# Mutating a minibinder against phosphopantetheine adenylyltransferase

The target is phosphopantetheine adenylyltransferase from a Clostridiaceae bacterium.

Target sequence: MDRLVYSGTFDPFTNGHLDIALRAAKLCSELIILVLNNADKKSLFSFPERLDMIREIVAEQDNIRVDSWPGLLVDYCEKNKVTAIVRGLRSESDFHYERIMAVNNQKMLPECETIFMTASPEYSYISSTMVRTVASFGGNIDHLVPARIASIVADKMKEC

Starting binder sequence: SKVKFISIPEFEKLIATRDKKKIGRVLLRKAEDASPEELEVIYEIFMMVMDGKFDEALDYFYRQAQ

Predicted starting complex, target first:
């Protein structure tokens, strides 16, 4: 059966990410939401914090699993027999980066495809960076992130 | 800079392995954090390496480092 992975830093997970995850889950037997960490960037939330938040958000989805991986995405895909990587696209600049990464990943793991999904129009302006920025100024993020995590994200920025 | 993602000595040592898989894995990791300019350089090197064109990849790297 086909297993898809939707990968990202998800720091934090947003309504845009949820939209893509739910749409991707309809296309496969199992969707893995895979939290990646980038060693060169400070994260707002730890791996466990991001995993816990996403698991709570998608708890009612029978075919979604949440995992984390500190290494290369292709290594996870090979180990877990992932058939395709799902990536979201919001802009032309996203596509340039994502196309290059998709070609590189395919050369390393030819049996694993990359599928691009465009952001739904109502969510195309949302990014984790925007969420963090709005929250850092004390702004309202209720429309940017799933309700279950809005207070967690707002409270985290107060600690900063 | 187009080549700040890796130092010259580190790249020379890496390319000398002539190991497509090892080199590809290092380049993939560098690409994840690369600036747009760096990403183009990494991509060209990656494609040369996967074709077994190690000397060409090294020459290309030197040209971008100037």
């Amino acid at each position: 059966m086909d297993r898809l992975v939707y990968s990202g830093t998800f720091d934090p997970f947003t309504n845009g990410h949820l939209d893509i995850a739910l749409r991707a889950a309809k296309l496969c037997s199992e969707l893995i939401i895979l939290v990646l960490n980038n060693a060169d960037k400070k994260s707002l939330f730890s791996f466990p914090e991001r995993l816990d938040m996403i698991r709570e958000i998608v708890a009612e989805q029978d075919n979604i699993r949440v995992d984390s991986w500190p290494g290369l995405l292709v290594d996870y895909c090979e180990k877990n027999k992932v058939t395709a990587i799902v990536r979201g696209l919001r802009s032309e600049s996203d596509f340039h980066y994502e196309r290059i990464m998709a070609v590189n990943n395919q050369k390393m793991l030819p049996e694993c495809e990359t599928i691009f999904m465009t952001a739904s129009p109502e969510y195309s302006y949302i990014s984790s960076t925007m969420v963090r920025t709005v929250a850092s100024f004390g702004g309202n993020i209720d429309h940017l992130v799933p309700a279950r995590i809005a207070s967690i994200v707002a409270d985290k920025m107060k600690e900063c | 800079s187009k080549v700040k993602f890796i130092s010259i000595p580190e790249f020379e040592k890496l390319i000398a392995t002539r190991d497509k898989k090892k080199i590809g894995r290092v380049l993939l990791r560098k690409a994840e954090d690369a600036s747009p300019e760096e990403l183009e350089v990494i991509y060209e090197i990656f494609m040369m390496v996967m074709d077994g064109k190690f000397d060409e990849a090294l020459d290309y790297f030197y040209r971008q480092a100037q």

All structures and binding effects described here are computed predictions, not laboratory measurements.

## Round 1: R25→M + E32→M

Both mutations lie in binder helix 2, where R25 rests on target L72 and forms a salt bridge with target D75, while the backbone of E32 hydrogen-bonds to target Y97. Together they are predicted to disfavor binding, and the parent sequence stays. No reliable pose emerges. Methionine cannot keep the salt bridge, a plausible cost, but the two effects cannot be separated.

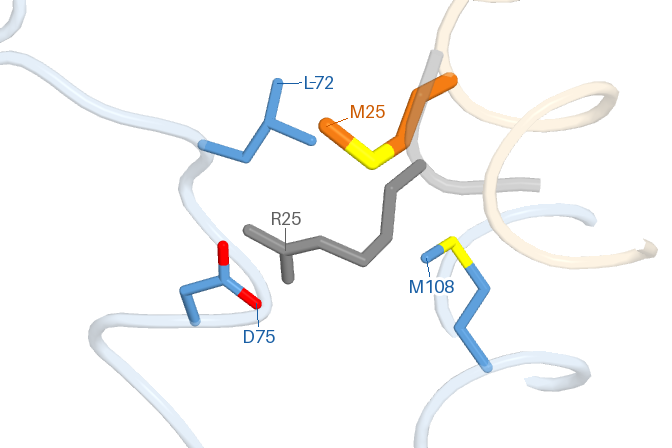
R25→M near target L72, D75 and M108, with the old side chain gray, the new one orange and target residues blue. These views use one predicted model apiece and draw its polar contacts as dashes; only those that persist from model to model count as bonds in the text.

## Round 2: F46→S

F46, in binder helix 3, lies against the target's helical N104, K107 and M108. With serine, the modelled complex seems more loosely bound, so F46 stays. The binder cannot be placed with confidence, probably because so small a side chain leaves the ring's space empty.

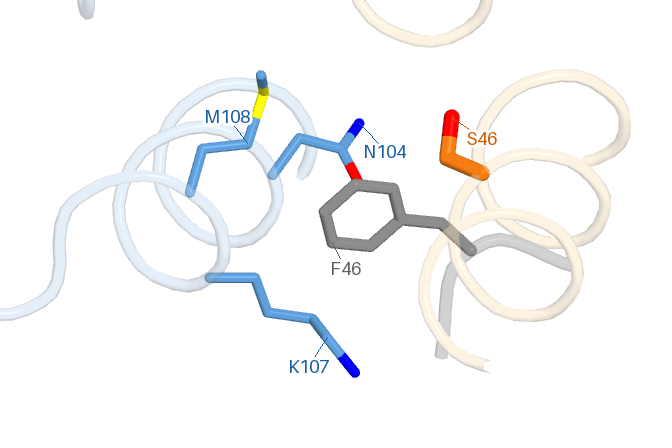
F46→S beside target N104, K107 and M108.

## Round 3: L28→Y + F46→L

Binder L28, in helix 2, touches target L72, V74, M101 and N104, sharing the last with F46. The double variant is expected to bind less strongly and is dropped. Its pose is uncertain. Tyrosine may crowd a site that fits leucine, or leucine may cover less surface than the ring at 46.

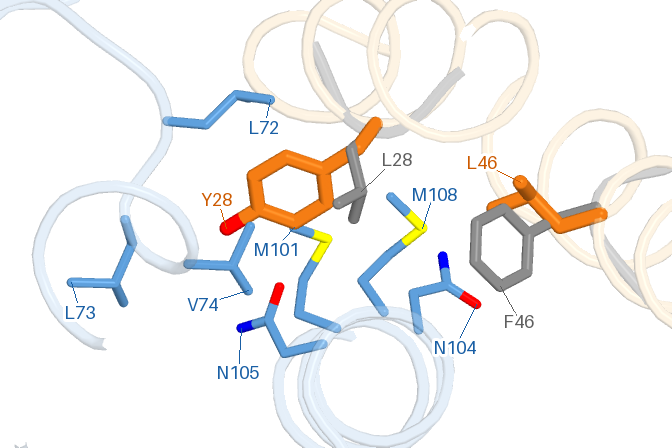
L28→Y + F46→L laid onto the parent's pose, near target L72, V74, M101, N104 and M108.

## Round 4: D33→S + F46→N

Binder D33, in helix 2, hydrogen-bonds to target N38 and touches the like-charged loop residue D40, while F46 covers target N104, K107 and M108. The pair is predicted to disfavor binding and is discarded. No dependable pose forms. Losing the ring is the suspected cause, as in round 2.

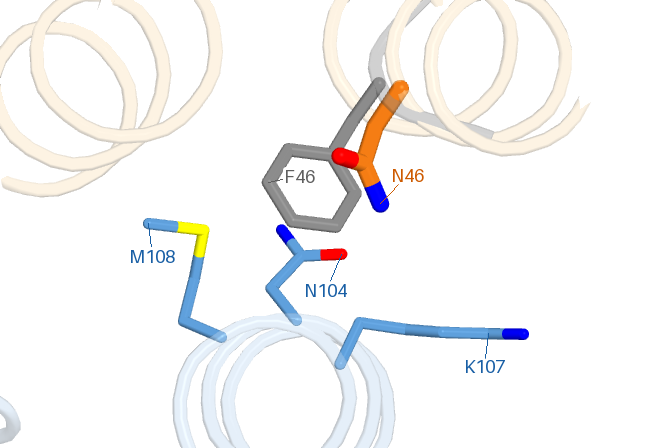
F46→N laid onto the parent's pose, beside target N104, K107 and M108.

## Round 5: E32→L

Binder E32 meets target Y97 through its backbone. With leucine, the predicted complex seems about as tightly bound, and the parent sequence stands. L32 only grazes target Y97 and M101, and binder D33 loses its bond to target N38. The glutamate's charge apparently contributes little.

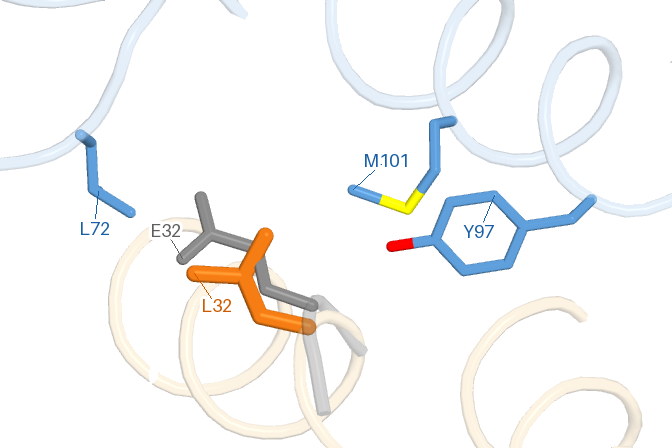
E32→L near target L72, Y97 and M101.

## Round 6: D33→N + L39→I

Binder D33 contacts target N38 and D40, and L39, in helix 3, leans on target Y97 and I100. The variant is expected to bind about as strongly and is not adopted. I39 keeps both partners, as suits a similar hydrophobic residue. N33 still touches target D40, shedding both the repulsion and the hydrogen bond, which may cancel. New contacts from binder R25 to target M108 and binder A31 to target Y97 bring no evident gain.

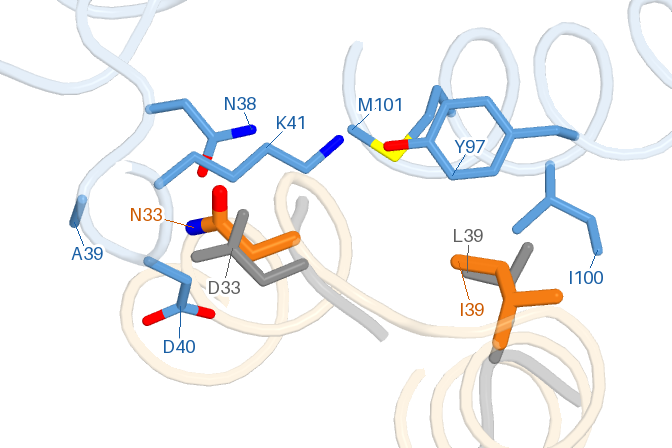
D33→N + L39→I near target N38, D40, Y97 and I100.

## Round 7: D33→S

This mutation alone replaces the binder aspartate beside target N38 and D40. Its predicted influence on binding is neutral, so D33 remains. Serine scarcely reaches target D40. This tolerance points to F46→N as the likelier problem in round 4.

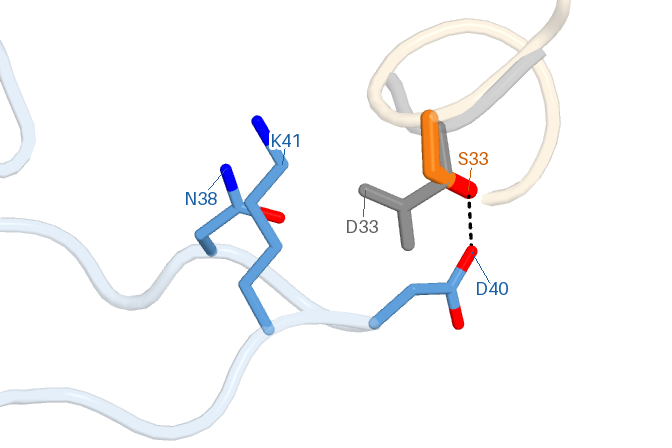
D33→S near target N38, D40 and K41.

## Round 8: E32→F

Binder E32 offers only its backbone hydrogen bond to target Y97. With phenylalanine, the modelled complex seems more tightly bound, and this becomes the parent sequence. F32 keeps that bond and adds packing against target T9 and L36. The ring probably buries surface that neither glutamate nor leucine reaches.

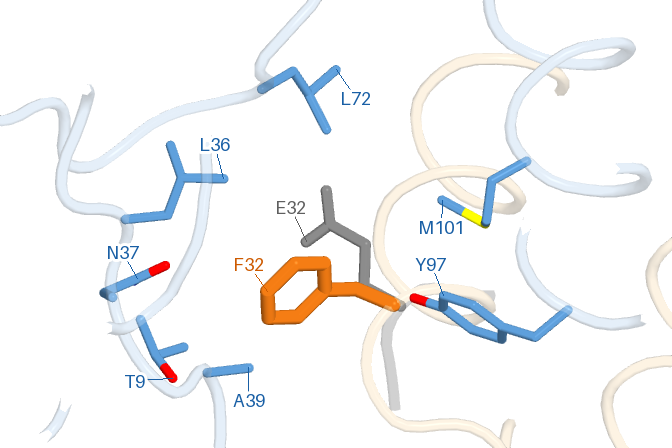
E32→F near target T9, L36 and Y97.

## Round 9: Y43→H

Y43, in binder helix 3, sits on the target's helical I100 and V103. The histidine variant is predicted to bind more strongly and is carried forward. H43 keeps both contacts and hydrogen-bonds to target N104, while binder M47 picks up packing against target V103 and K107. The smaller ring seems to place a polar nitrogen well without giving up hydrophobic contact.

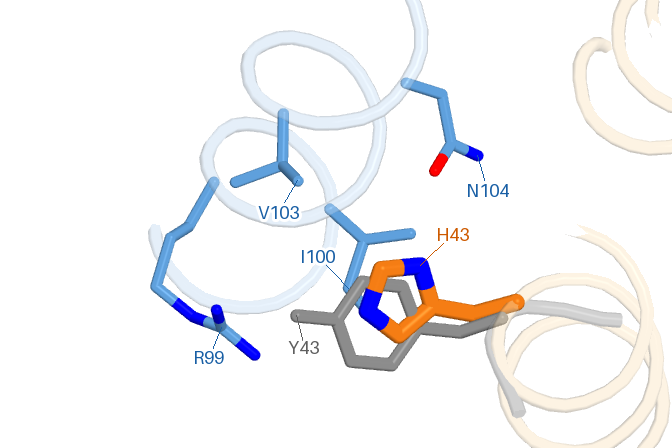
Y43→H beside target I100, V103 and N104.

## Round 10: R25→F + F32→S

Binder R25 contacts target L72 and D75, while F32 lies against target T9, L36 and N38 and bonds to Y97. These mutations are predicted to disfavor binding and are dropped. F25 rests on target G71 and L72, and S32 hardly meets target Y97. Contacts shift elsewhere, with binder K21 taking over the salt bridge to target D75. That apparently cannot offset losing the arginine, the ring at 32, or both.

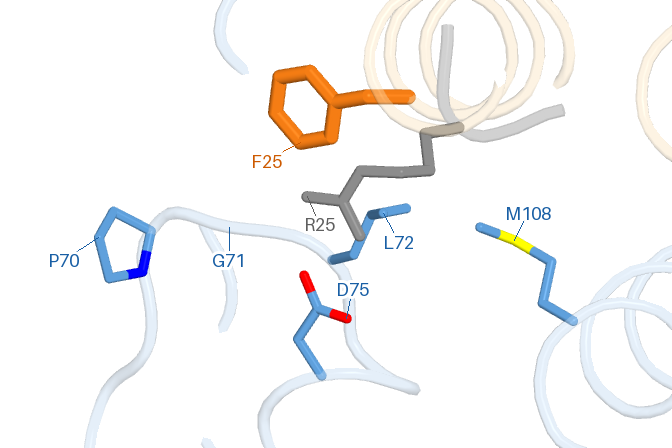
R25→F near target G71, L72 and D75.

## Round 11: F32→K + L39→K

Binder F32 covers target T9, L36 and N38, and L39 covers target Y97 and I100. With two lysines, the computed complex seems more loosely bound, so the parent sequence stays. K32 just brushes target N37, K39 finds no stable partner, and binder H43 loses target V103. Despite a new salt bridge from binder R25 to target E78, charged side chains seem poor substitutes for this nonpolar packing.

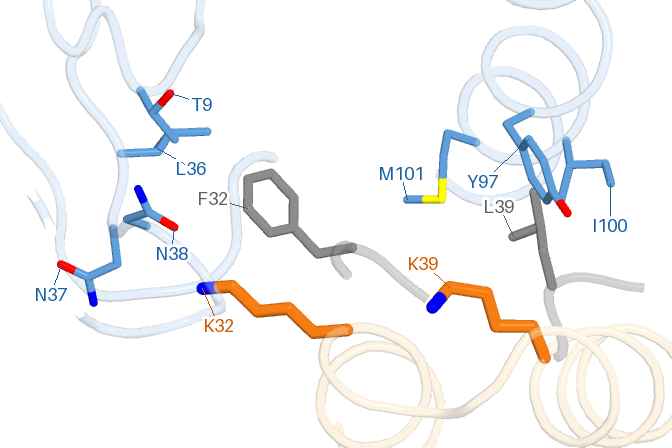
F32→K + L39→K near target T9, L36, N37, Y97 and I100.

## Round 12: F46→N

Binder F46 still spans target N104, K107 and M108. The asparagine variant is expected to bind far less strongly and is discarded. No trustworthy pose remains. This single mutation suggests that a short amide cannot replace the ring's broad packing.

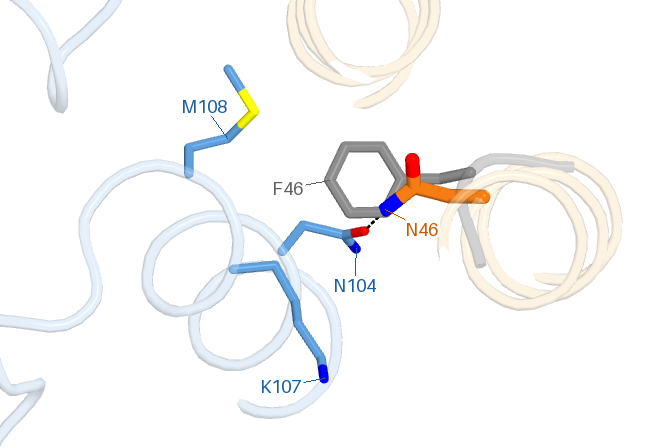
F46→N beside target N104, K107 and M108.

## Round 13: E40→D + M50→F

In binder helix 3, E40 hydrogen-bonds to target H96 and M50 touches target M108. The pair is predicted to favor binding, and both enter the parent sequence. Binder D40 keeps the hydrogen bond, while F50 reaches target K107 as well as M108. Wider packing is a plausible explanation, although neither mutation is tested alone.

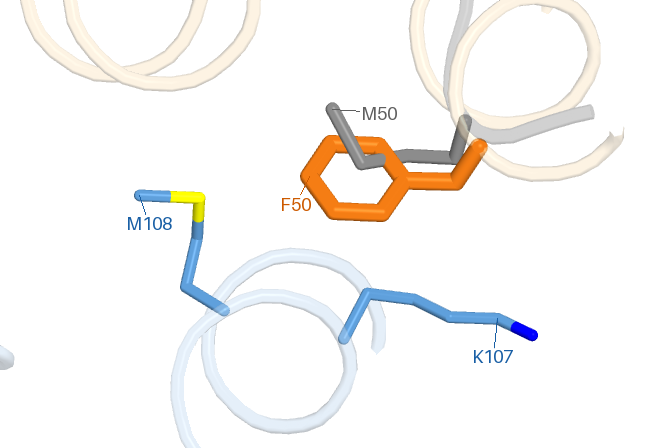
M50→F beside target K107 and M108.

## Round 14: D33→V

In the current parent, binder D33 touches target K41. With valine, the modelled complex seems just as tightly bound, and the mutation is not kept. V33 rests on target D40 instead, so this position again appears permissive.

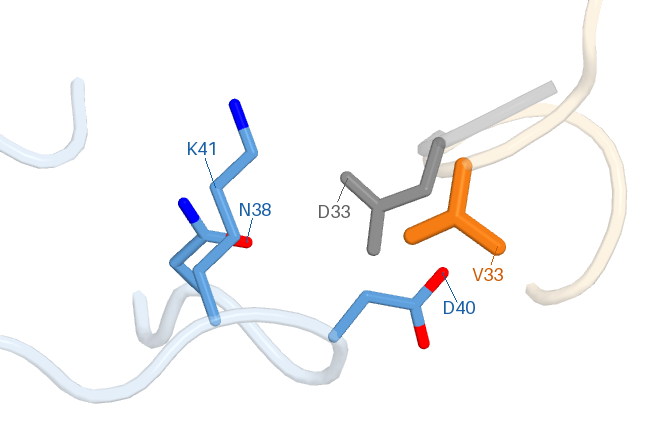
D33→V near target N38, D40 and K41.

## Round 15: F46→N

Binder F46, now with F50 one turn away, contacts target N104, K107 and M108. The variant is predicted to bind less strongly, so F46 stays. This time there is a pose: N46 hydrogen-bonds to target N104, but the ring's packing disappears, and binder L28 also loses target N104. The bond seems insufficient compensation.

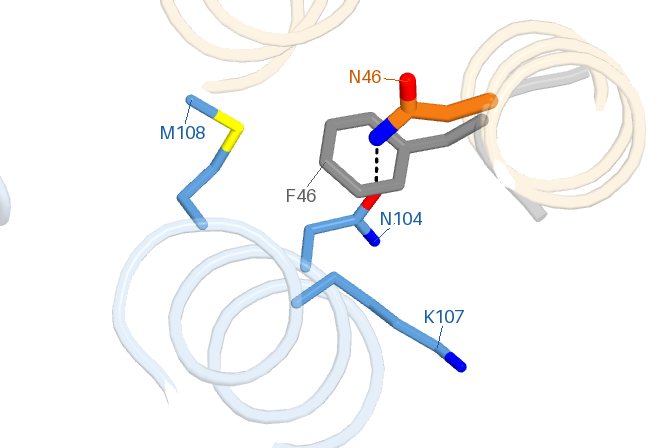
F46→N with target N104, K107 and M108.

## Round 16: F50→L

Binder F50 lies across target K107 and M108. Leucine here is predicted to disfavor binding and is not retained. L50 touches only target K107, whereas the original methionine touched only M108. The ring's advantage is probably that it spans both.

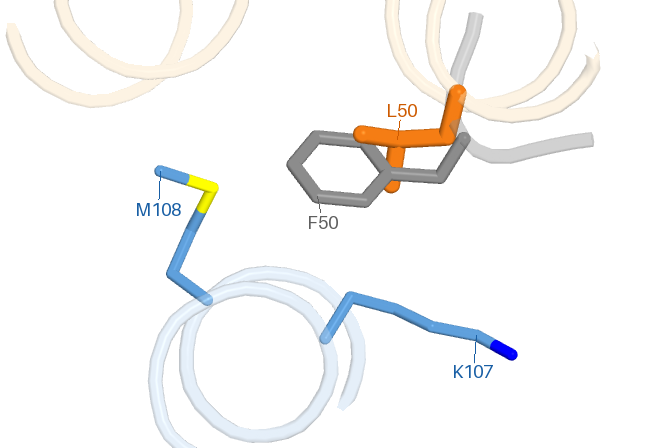
F50→L beside target K107 and M108.

## Round 17: F32→W

Binder F32 now packs against target T9 and N38, with its backbone bonded to Y97. With tryptophan, the predicted complex seems about as tightly bound, leaving the parent sequence unchanged. W32 moves to target A39, and binder D33 gains contact with target D40. The larger ring appears merely to exchange one set of contacts for another.

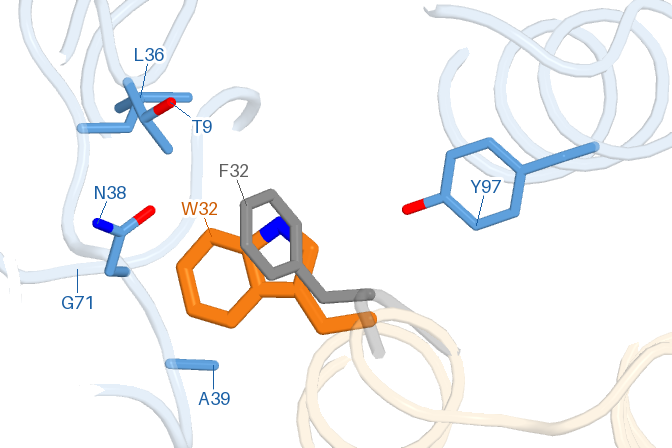
F32→W near target T9, N38, A39 and Y97.

## Round 18: F32→L + D33→V + F46→Y

Binder F32 contacts target T9, N38 and Y97; D33 touches target K41; and F46 covers target N104, K107 and M108. The triple variant is expected to bind more strongly, and all three mutations are kept. L32 skims target Y97 and M101, and V33 rests on target D40. Y46 loses target M108 but still packs against N104 and K107, and adds a hydrogen bond to the N104 backbone. Combining a ring with a polar bond may explain the gain, but no variant isolates the tyrosine.

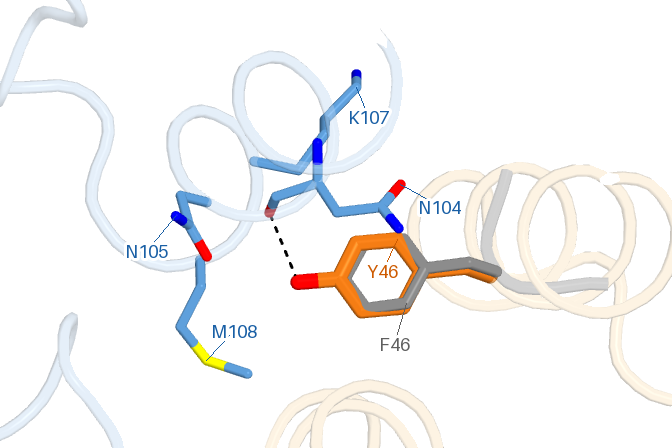
F46→Y beside target N104, N105, K107 and M108.

## The final design

The best design carries E32→L + D33→V + E40→D + Y43→H + F46→Y + M50→F. It has a confidently modelled interface and is predicted to bind far more strongly than the start.

Final binder sequence: SKVKFISIPEFEKLIATRDKKKIGRVLLRKALVASPEELDVIHEIYMMVFDGKFDEALDYFYRQAQ

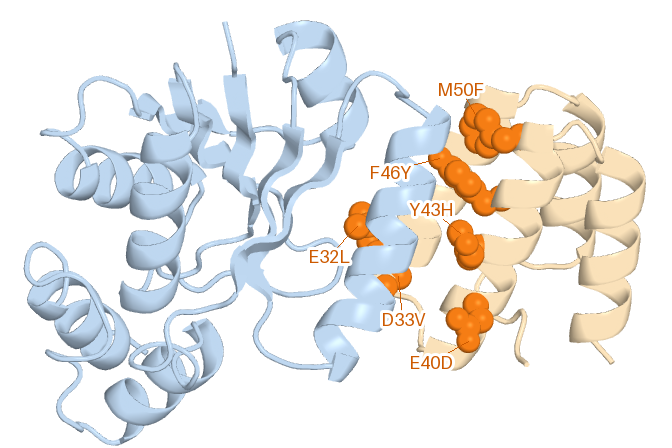
The whole final complex, with the target pale blue, the binder pale orange and side chains that differ from the start as orange spheres.

## What this target wants from a binder

The predictions favor rings along binder helix 3, facing the target helix from I100 to M108: histidine at 43 to pack and hydrogen-bond, an aromatic residue at 46 against N104 and K107, and phenylalanine at 50 across K107 and M108. They also favor a hydrophobic residue at 39 over target Y97 and I100. An acidic residue at binder position 40 maintains the bond to target H96.

In helix 2, the favored designs retain R25 for target D75 and L28 for target L72 and N104, though neither is mutated alone. Position 33 is tolerant. Position 32 benefits from phenylalanine and accepts tryptophan, yet the final leucine shows that a ring is optional there.

The predictions argue most clearly against small polar residues at 46, and also against leucine at 50 and paired lysines at 32 and 39. At this interface, a hydrogen bond seems most useful when it accompanies packing.